Side-chain replacements in a minibinder against a JAB domain-containing protein

The target, a JAB domain-containing protein (possibly just one domain of it): MLQYLNNRIVWKENDKAYDGAISESVIAAWFGFRQSHVRSKEAGGILLGRYYPDSHTILVDDLTTPMFRDKRTRTTFFRSKSHDKALKKYWKDTKGFGGLLGLWHTHPEPKPNPSNTDLNDLASQFTSSKYLSERILYVIVGTSHIGFWIAYSQTSRIFLGYLPFYNKDD

The starting minibinder: MTREEEYAEMLRRVLENRRDKSFRARLPVVAGGKEYELVLYPYGRHVIAELSRGGDVMRLYLWLPFDPEEFARRLVYMVDFYAPDD

Predicted structure:
């Protein structure tokens, strides 16, 4: 079940997807990068945090966001090598217990779905061994909702669901 | 023996000794012109790999079941990615 709990996003999955949590600061960054204007460029980055293999749990507590050398249009986002440097710093600061858990990017529609290009990029990540877990969290941020997927191979994914951007005052 | 073959052998030895919680497979490695120690050991349903130098440690979890040769290739990539300086 994918839900907001205490200003965090949490989910539990039985056998195929890892349980997880995403911190408030990550959600706030996603809100700020929504493509809410006609000229908004696609944003993206990597998701960082810890993996707990005994409980099959991930905790996403940080992310990267667009950097100066990234290539961005309304419909494309290509990460520069600056994101790899951020990953290595996170890994060093956590003494190797933290690392790369997933990817995020934005779409200009309210409820996003991955394109064929998105799916090809995600599949290509399985030739990289930068990831802390064999599962990859994949997040697409729309203008009103956030979509969540877990990839467990080049061709296999689980859709966790959508959440609207949370507003406690509403 | 190639690095992939060495790492695969380390993984096989760890798997053969899974019941011994103190078992460690160790190998000095060079990546990016620097010397590290690679240590593999059993951990529940996983094998933990640690790459260390000067107090900095890289960890990854190699989960079971897995093909030692495939995971050796992944471990070579991980060492080459994380070990070099900026």
């Amino acid at each position: 079940m994918l839900q907001y709990l205490n200003n965090r996003i949490v989910w539990k999955e039985n056998d195929k997807a890892y349980d997880g949590a995403i911190s408030e600061s990550v959600i706030a960054a996603w809100f700020g990068f929504r493509q809410s204007h006609v000229r908004s460029k696609e944003a993206g980055g990597i998701l960082l945090g810890r993996y707990y293999p005994d409980s099959h749990t991930i905790l996403v507590d940080d992310l990267t966001t667009p950097m100066f050398r990234d290539k961005r249009t309304r419909t494309t986002f290509f990460r520069s090598k600056s994101h790899d440097k951020a990953l290595k710093k996170y890994w060093k600061d956590t003494k190797g217990f933290g690392g790369l858990l997933g990817l995020w990017h934005t779409h200009p529609e309210p409820k996003p779905n991955p394109s064929n290009t998105d799916l090809n990029d995600l599949a290509s990540q399985f030739t990289s061994s930068k990831y802390l877990s064999e599962r990859i969290l994949y997040v697409i941020v729309g203008t009103s909702h956030i979509g969540f997927w877990i990839a467990y191979s080049q061709t296999s994914r689980i859709f966790l669901g959508y959440l609207p951007f949370y507003n406690k005052d509403d | 023996m190639t690095r992939e073959e060495e790492y695969a052998e380390m993984l096989r030895r760890v798997l053969e000794n899974r019941r011994d919680k103190s078992f460690r497979a160790r190998l000095p490695v060079v990546a990016g012109g620097k010397e590290y120690e690679l240590v593999l050991y059993p951990y529940g349903r996983h094998v933990i790999a640690e790459l260390s130098r000067g107090g900095d440690v890289m960890r990854l979890y190699l989960w079971l079941p897995f093909d030692p040769e495939e995971f050796a290739r992944r471990l070579v990539y991980m060492v080459d990615f994380y070990a070099p300086d900026d």

All structures and effects on binding here were computed, not measured, so any of them may be mistaken.

The first candidate, Y77T, was predicted to be tolerated, coming out about level with the start. Tyr77, in the binder's second helix, had rested against Ser128, Ser129 and Lys130 in a target loop, whereas the shorter threonine reached only Ser129. The ring's broader coverage of this polar loop therefore seemed to contribute little. The starting design remained the running best.

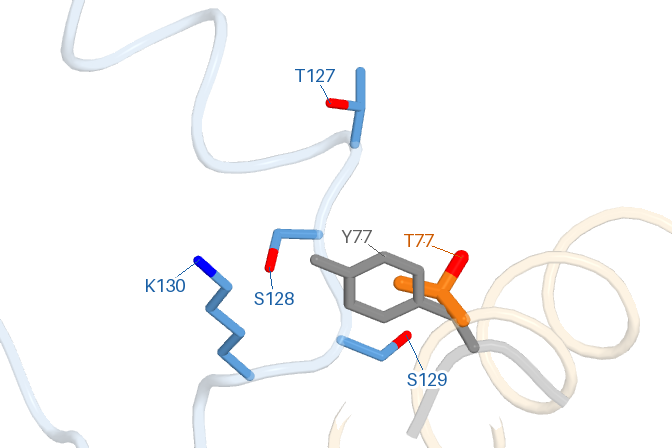
Y77T is shown with the old side chain in gray, the new one in orange, and target residues Thr127, Ser128, Ser129 and Lys130 in blue. Each close-up shows one of several predicted models, with close polar atoms joined by dashes; only those that persist from model to model count as bonds in the text.

With W63R, the modelled interaction got weaker. Trp63, on the binder's fourth strand, had lain against the target's Glu134. Arginine might look like a natural partner for that acid, but the candidate could not be placed reliably on the target, so there was no evidence of a salt bridge. Possibly the broad, flat indole provided a fit that a flexible, charged chain could not.

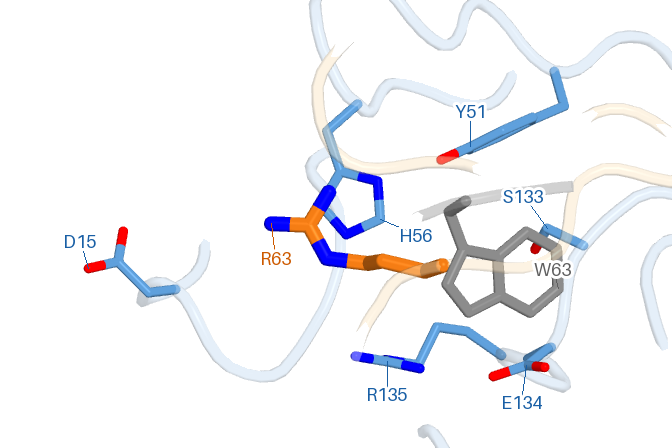
W63R is shown with target residues Tyr51, His56, Ser133, Glu134 and Arg135.

The double replacement V57L/R59W was predicted to be severely damaging. Both positions lay on the binder's fourth strand, where the backbone of Val57 had hydrogen-bonded to the target's Trp91 and Gly96, and Arg59 had leaned on the target's Phe97. No dependable binding arrangement emerged afterward. A rigid tryptophan may have been hard to accommodate where arginine could bend, but neither replacement was tested alone.

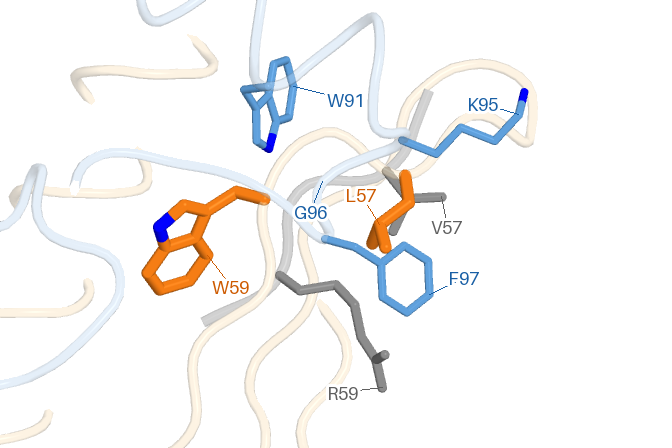
V57L/R59W is overlaid on the earlier design's pose, beside target residues Trp91, Lys95, Gly96 and Phe97.

W63D was inferior to the running best by the score. It put a short, acidic side chain where the binder's indole had met the target's Glu134, and the resulting complex was too uncertain to interpret. Charge repulsion was plausible, but arginine had also done poorly here, so loss of the large ring was the simpler inference.

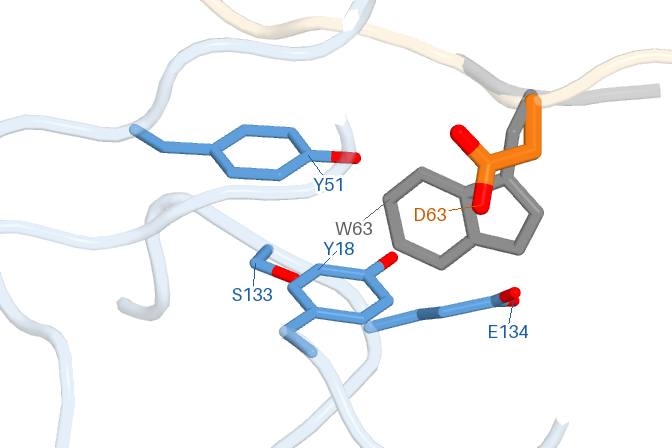
W63D is superimposed on the earlier design's pose, with target residues Tyr18, Tyr51, Ser133 and Glu134.

For F81Q, the predicted effect was strongly negative. Phe81, in the binder's second helix, had nestled among Asp84, Leu87 and Lys88 of a target helix and Lys130 of a target loop, with its backbone hydrogen-bonded to Lys88. The glutamine version had no well-defined position on the target. Leucine and the hydrocarbon stems of lysines can form a greasy seat for a phenyl ring, which a polar amide would probably fill poorly.

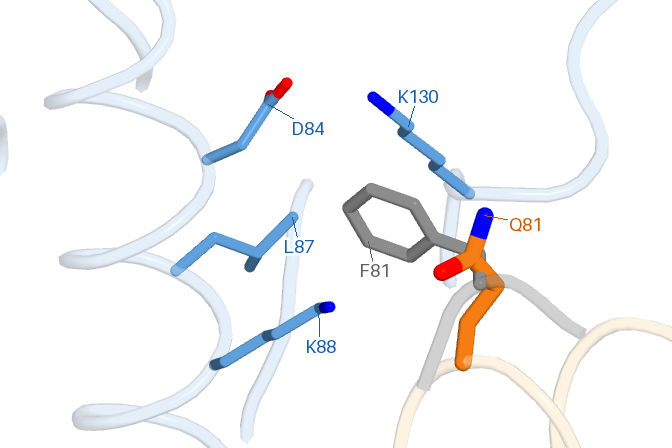
F81Q appears among target residues Asp84, Leu87, Lys88 and Lys130.

M58T weakened the modelled interaction. Met58, on the binder's fourth strand, had been in contact with Trp91 of the target helix, and the threonine's contacts could not be established. Threonine generally suits a strand, but it likely lacked the reach and flexibility that let methionine mold itself to an aromatic ring.

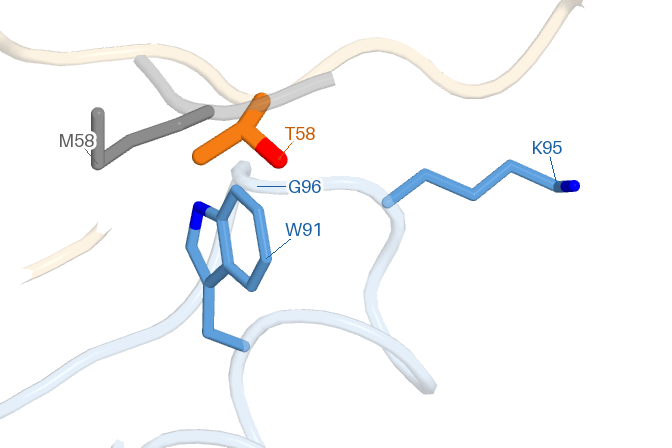
M58T is laid over the earlier design's pose, near target residues Trp91, Lys95 and Gly96.

V57F left the modelled interaction about unchanged. The binder's Val57 had engaged the target's Trp91 and Gly96 through backbone hydrogen bonds, while phenylalanine instead sat against the target's Phe97. The new aromatic contact may have roughly offset the lost bonds. With no net gain, the start was still the running best.

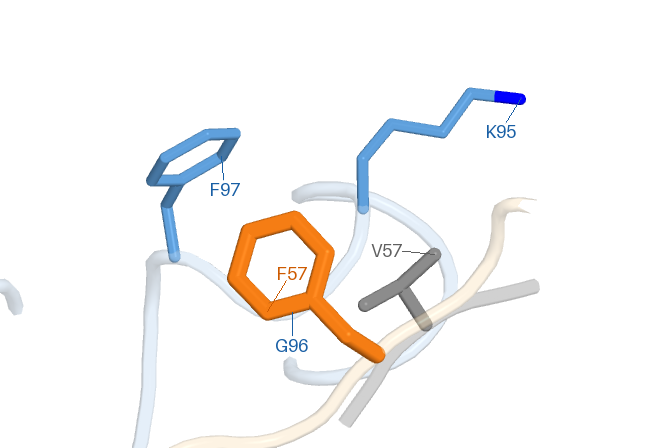
V57F is shown next to target residues Lys95, Gly96 and Phe97.

F71R/Y77K, both in the binder's second helix, was superior by the score. Phe71 had made no consistent contact with the target, whereas arginine lay against the target's Glu134 and formed a salt bridge with it. Lys77 exchanged the tyrosine's contacts along target residues Ser128 to Lys130 for a hydrogen bond to the backbone of the target's Thr127. Elsewhere, the binder's Trp63 stopped resting on Glu134 and gained a hydrogen bond to the target backbone at Ser133, and the binder's Tyr82 settled against the target's Lys130.

Long, basic side chains made chemical sense opposite a carboxylate and an exposed loop backbone, although the benefit could not be divided between the two replacements. Both were carried forward in the new running best.

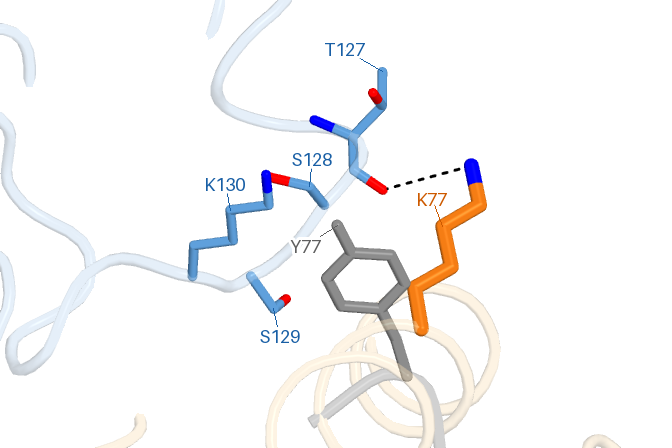
Y77K is shown alongside target residues Thr127, Ser128, Ser129 and Lys130.

On that background, Y82A was predicted to be advantageous. Tyr82, at the end of the binder's second helix, had touched the target's Lys130 and hydrogen-bonded to its backbone. Alanine gave up both interactions and only grazed the target's Lys88, while the backbone of the binder's Ala83 gained a hydrogen bond to that lysine. Removing bulk may have let the helix end sit more comfortably, though the contacts did not fully explain the gain. The running best became F71R/Y77K/Y82A.

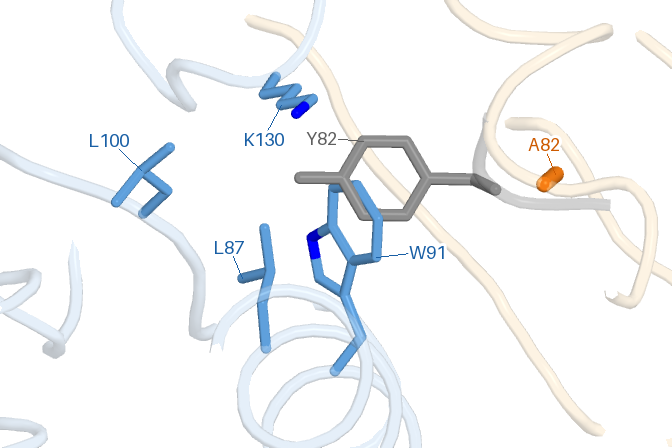
Y82A is shown with target residues Leu87, Trp91, Leu100 and Lys130.

Y61A/W63P made the modelled interaction much weaker. In the running best, the binder's Tyr61 had contacted the target's Tyr51, Pro53 and Leu132 and paired with Leu132 backbone to backbone. The binder's Trp63 had lain against the target's His56 and Arg135, with hydrogen bonds to Ser133 and Glu134. The candidate yielded no trustworthy complex. It removed two aromatic rings from one strand and introduced proline, which lacks a backbone NH and tends to distort strands, so either replacement could have done the harm.

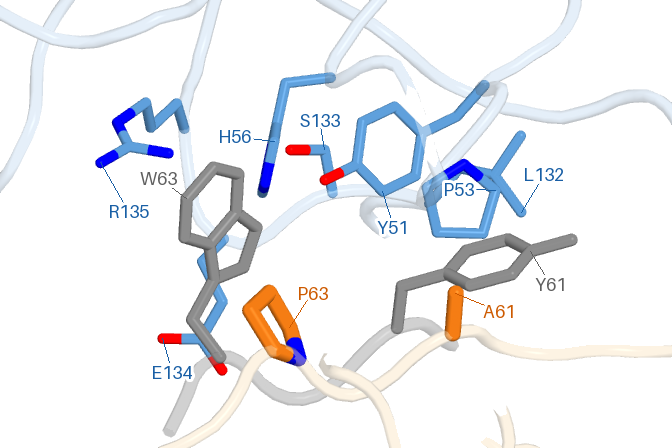
Y61A/W63P appears with target residues Tyr51, Pro53, His56 and Leu132 through Arg135.

L62K/K77T was far inferior by the score. Leu62, on the binder's fourth strand, had touched the target's Glu134, and the binder's Lys77 had bonded to the target backbone at Thr127. Neither new side chain could be located with confidence. Since threonine at position 77 had been tolerated in the starting design, suspicion fell more on L62K, which may have put a charge where a nonpolar group was needed. The backgrounds differed, however, so this remained an inference.

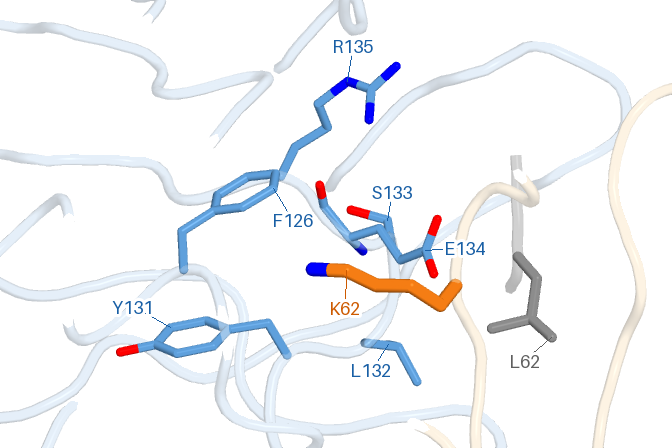
L62K is overlaid on the earlier design's pose, with target residues Phe126 and Tyr131 through Arg135.

F81D was predicted to be highly damaging. The binder again lost the ring seated among the target's Asp84, Leu87, Lys88 and Lys130, and no reliable arrangement was found without it. The nearby lysines did not make aspartate a workable substitute. Repulsion from Asp84 was possible, but the similar result with neutral glutamine pointed mainly to lost hydrophobic contact.

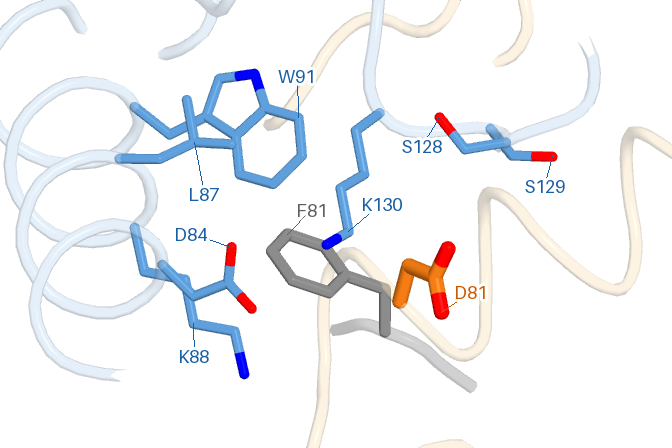
F81D is superimposed on the earlier design's pose, among target residues Asp84, Leu87, Lys88, Trp91 and Lys130.

M58I/Y61F had a large negative predicted effect. The binder's Met58 had met the target's Trp91, and its Tyr61 had covered the target's Tyr51, Pro53 and Leu132. Although both replacements looked conservative, the candidate's placement became uncertain. Isoleucine branches close to the backbone, as did the unfavorable threonine at position 58, and phenylalanine lacks the tyrosine hydroxyl. No hydrogen bond to the target had been seen for that hydroxyl, but the pair could not show which change mattered.

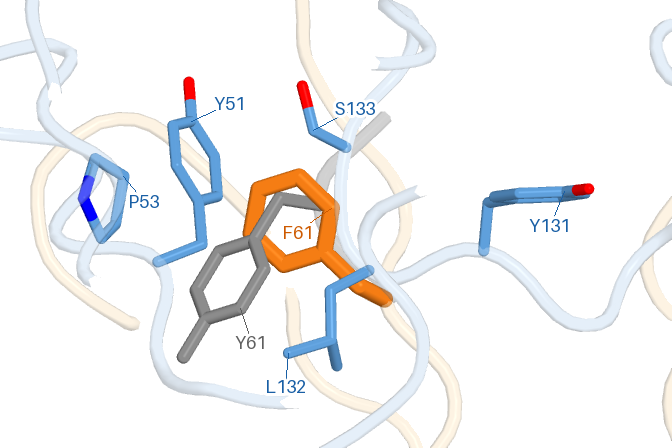
Y61F is shown beside target residues Tyr51, Pro53, Tyr131, Leu132 and Ser133.

With R71K, the modelled interaction got stronger. Lysine at this binder helix position kept the salt bridge to the target's Glu134 without the arginine's additional packing, and the binder's Arg74 gained a hydrogen bond to the target backbone at Phe126. The slimmer cation may have preserved the charge pair while letting its helical neighbor reach the loop. Lys71 joined Lys77 and Ala82 in the running best.

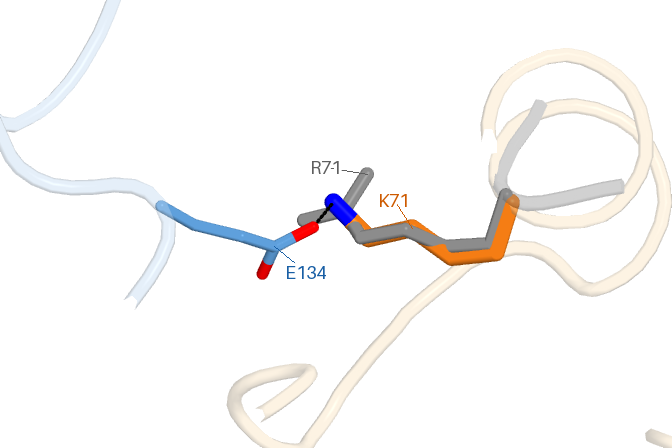
R71K is shown with the target's Glu134.

K71Y was inferior by the score to that new running best. Tyrosine touched the target's Glu134 and hydrogen-bonded to it, but the salt bridge was gone. The binder also lost the contact from its Leu60 to the target's Leu132 and the bond from its Arg74 to the target's Phe126. A neutral donor thus appeared to be an incomplete substitute for a positive charge, though those neighboring losses may have contributed.

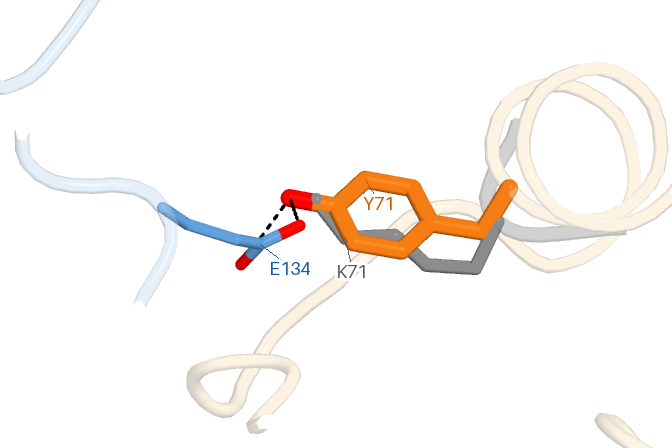
K71Y appears next to the target's Glu134.

The predicted effect of W63Y was strongly negative. The binder's Trp63 had spanned the target's Tyr18, His56 and Arg135 and hydrogen-bonded to the backbone of Ser133. Tyrosine kept the Arg135 contact and the bond from its own backbone to the target's Glu134, and it added a bond to the target's Tyr51, but it no longer engaged Tyr18, His56 or Ser133.

The binder's Leu62 and Arg74 also lost their respective links to the target's Glu134 and Phe126, and a new hydrogen bond from the binder's Arg45 to His56 did not compensate. Aromatic character alone seemed insufficient, suggesting that the indole's size and the placement of its NH mattered.

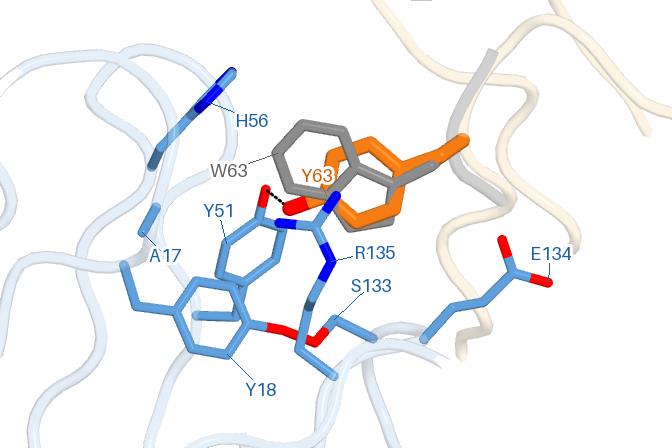
W63Y is shown among target residues Tyr18, Tyr51, His56, Ser133, Glu134 and Arg135.

H46L was predicted to be very damaging. His46, on the binder's third strand, had rested on the target's Tyr51 and Pro53 while hydrogen-bonding to Tyr51. Leucine retained both packing contacts and reached the target's His56 too, but could not make the hydrogen bond. The binder even gained a bond from its Arg45 to His56 and packing between its Lys71 and the target's Glu134. The likeliest reading was that a polar partner for Tyr51 was worth more than these additions.

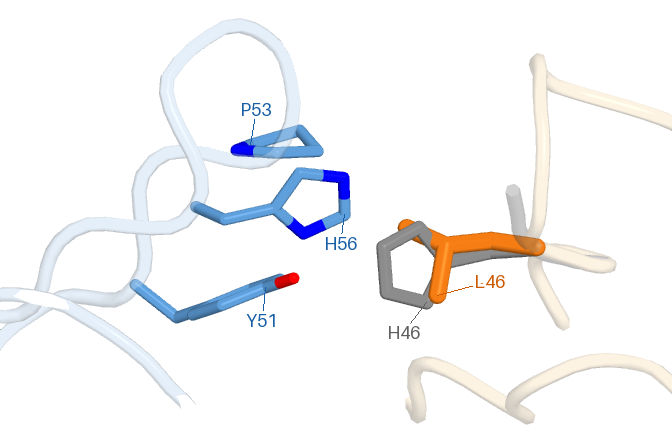
H46L is shown with target residues Tyr51, Pro53 and His56.

W63P on its own left the modelled interaction far weaker. Proline touched only the target's Glu134, giving up the tryptophan's hydrogen bonds and its contacts with the target's Tyr18, His56 and Arg135. The binder's Arg45, Leu60 and Leu62 also came away from the target's His56, Leu132 and Glu134, respectively, although the binder's Lys71 gained packing against Glu134. The spread of these losses suggested that proline disturbed the seating of the strand as well as removing the ring.

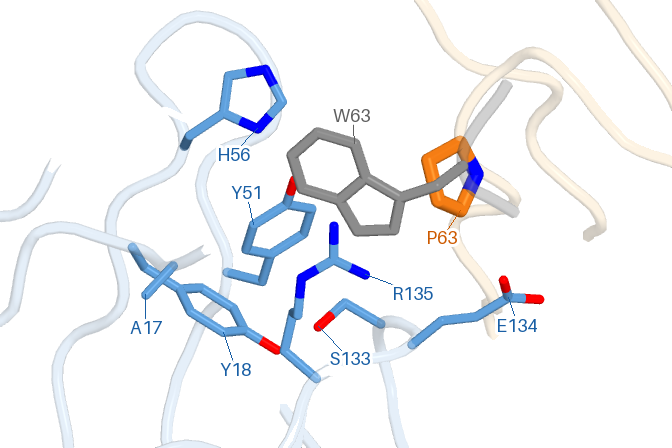
W63P appears with target residues Tyr18, Tyr51, His56, Ser133, Glu134 and Arg135.

The best design overall carried F71K/Y77K/Y82A relative to the start. It was far superior to the start by the score, and its interface was predicted with confidence.

Its sequence: MTREEEYAEMLRRVLENRRDKSFRARLPVVAGGKEYELVLYPYGRHVIAELSRGGDVMRLYLWLPFDPEEKARRLVKMVDFAAPDD

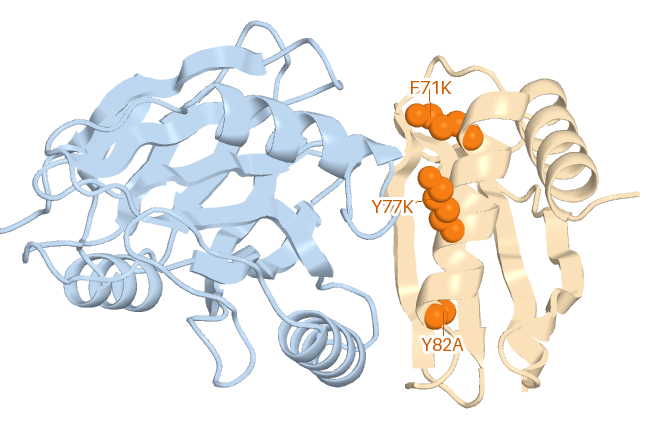
The whole final complex is shown with the target in pale blue, the binder in pale orange, and the F71K/Y77K/Y82A side chains as orange spheres.

Against this target, the predictions favored a binder with large rings at two sites: Trp63 against the target's Tyr18, His56 and Arg135, and Phe81 among the target's Asp84, Leu87, Lys88 and Lys130. They also favored a hydrogen-bonding histidine at binder position 46 for the target's Tyr51, and a flexible methionine at position 58 for the target's Trp91. The binder's Arg59, Tyr61 and Leu62 appeared worth keeping along the fourth strand, although each was changed only as part of a pair.

On the binder's second helix, the predictions preferred a positive charge at position 71 facing the target's Glu134, with lysine ahead of arginine, and a small alanine over tyrosine at position 82. Binder positions 57 and 77 looked more forgiving, and the benefit of Lys77 was never isolated. The changes to avoid, by these predictions, were polar or acidic substitutes for Phe81, any of the tested substitutes for Trp63 (even tyrosine), a short branched residue at position 58, proline in the contacting strand, and trading the hydrogen bond of His46 for extra nonpolar contact.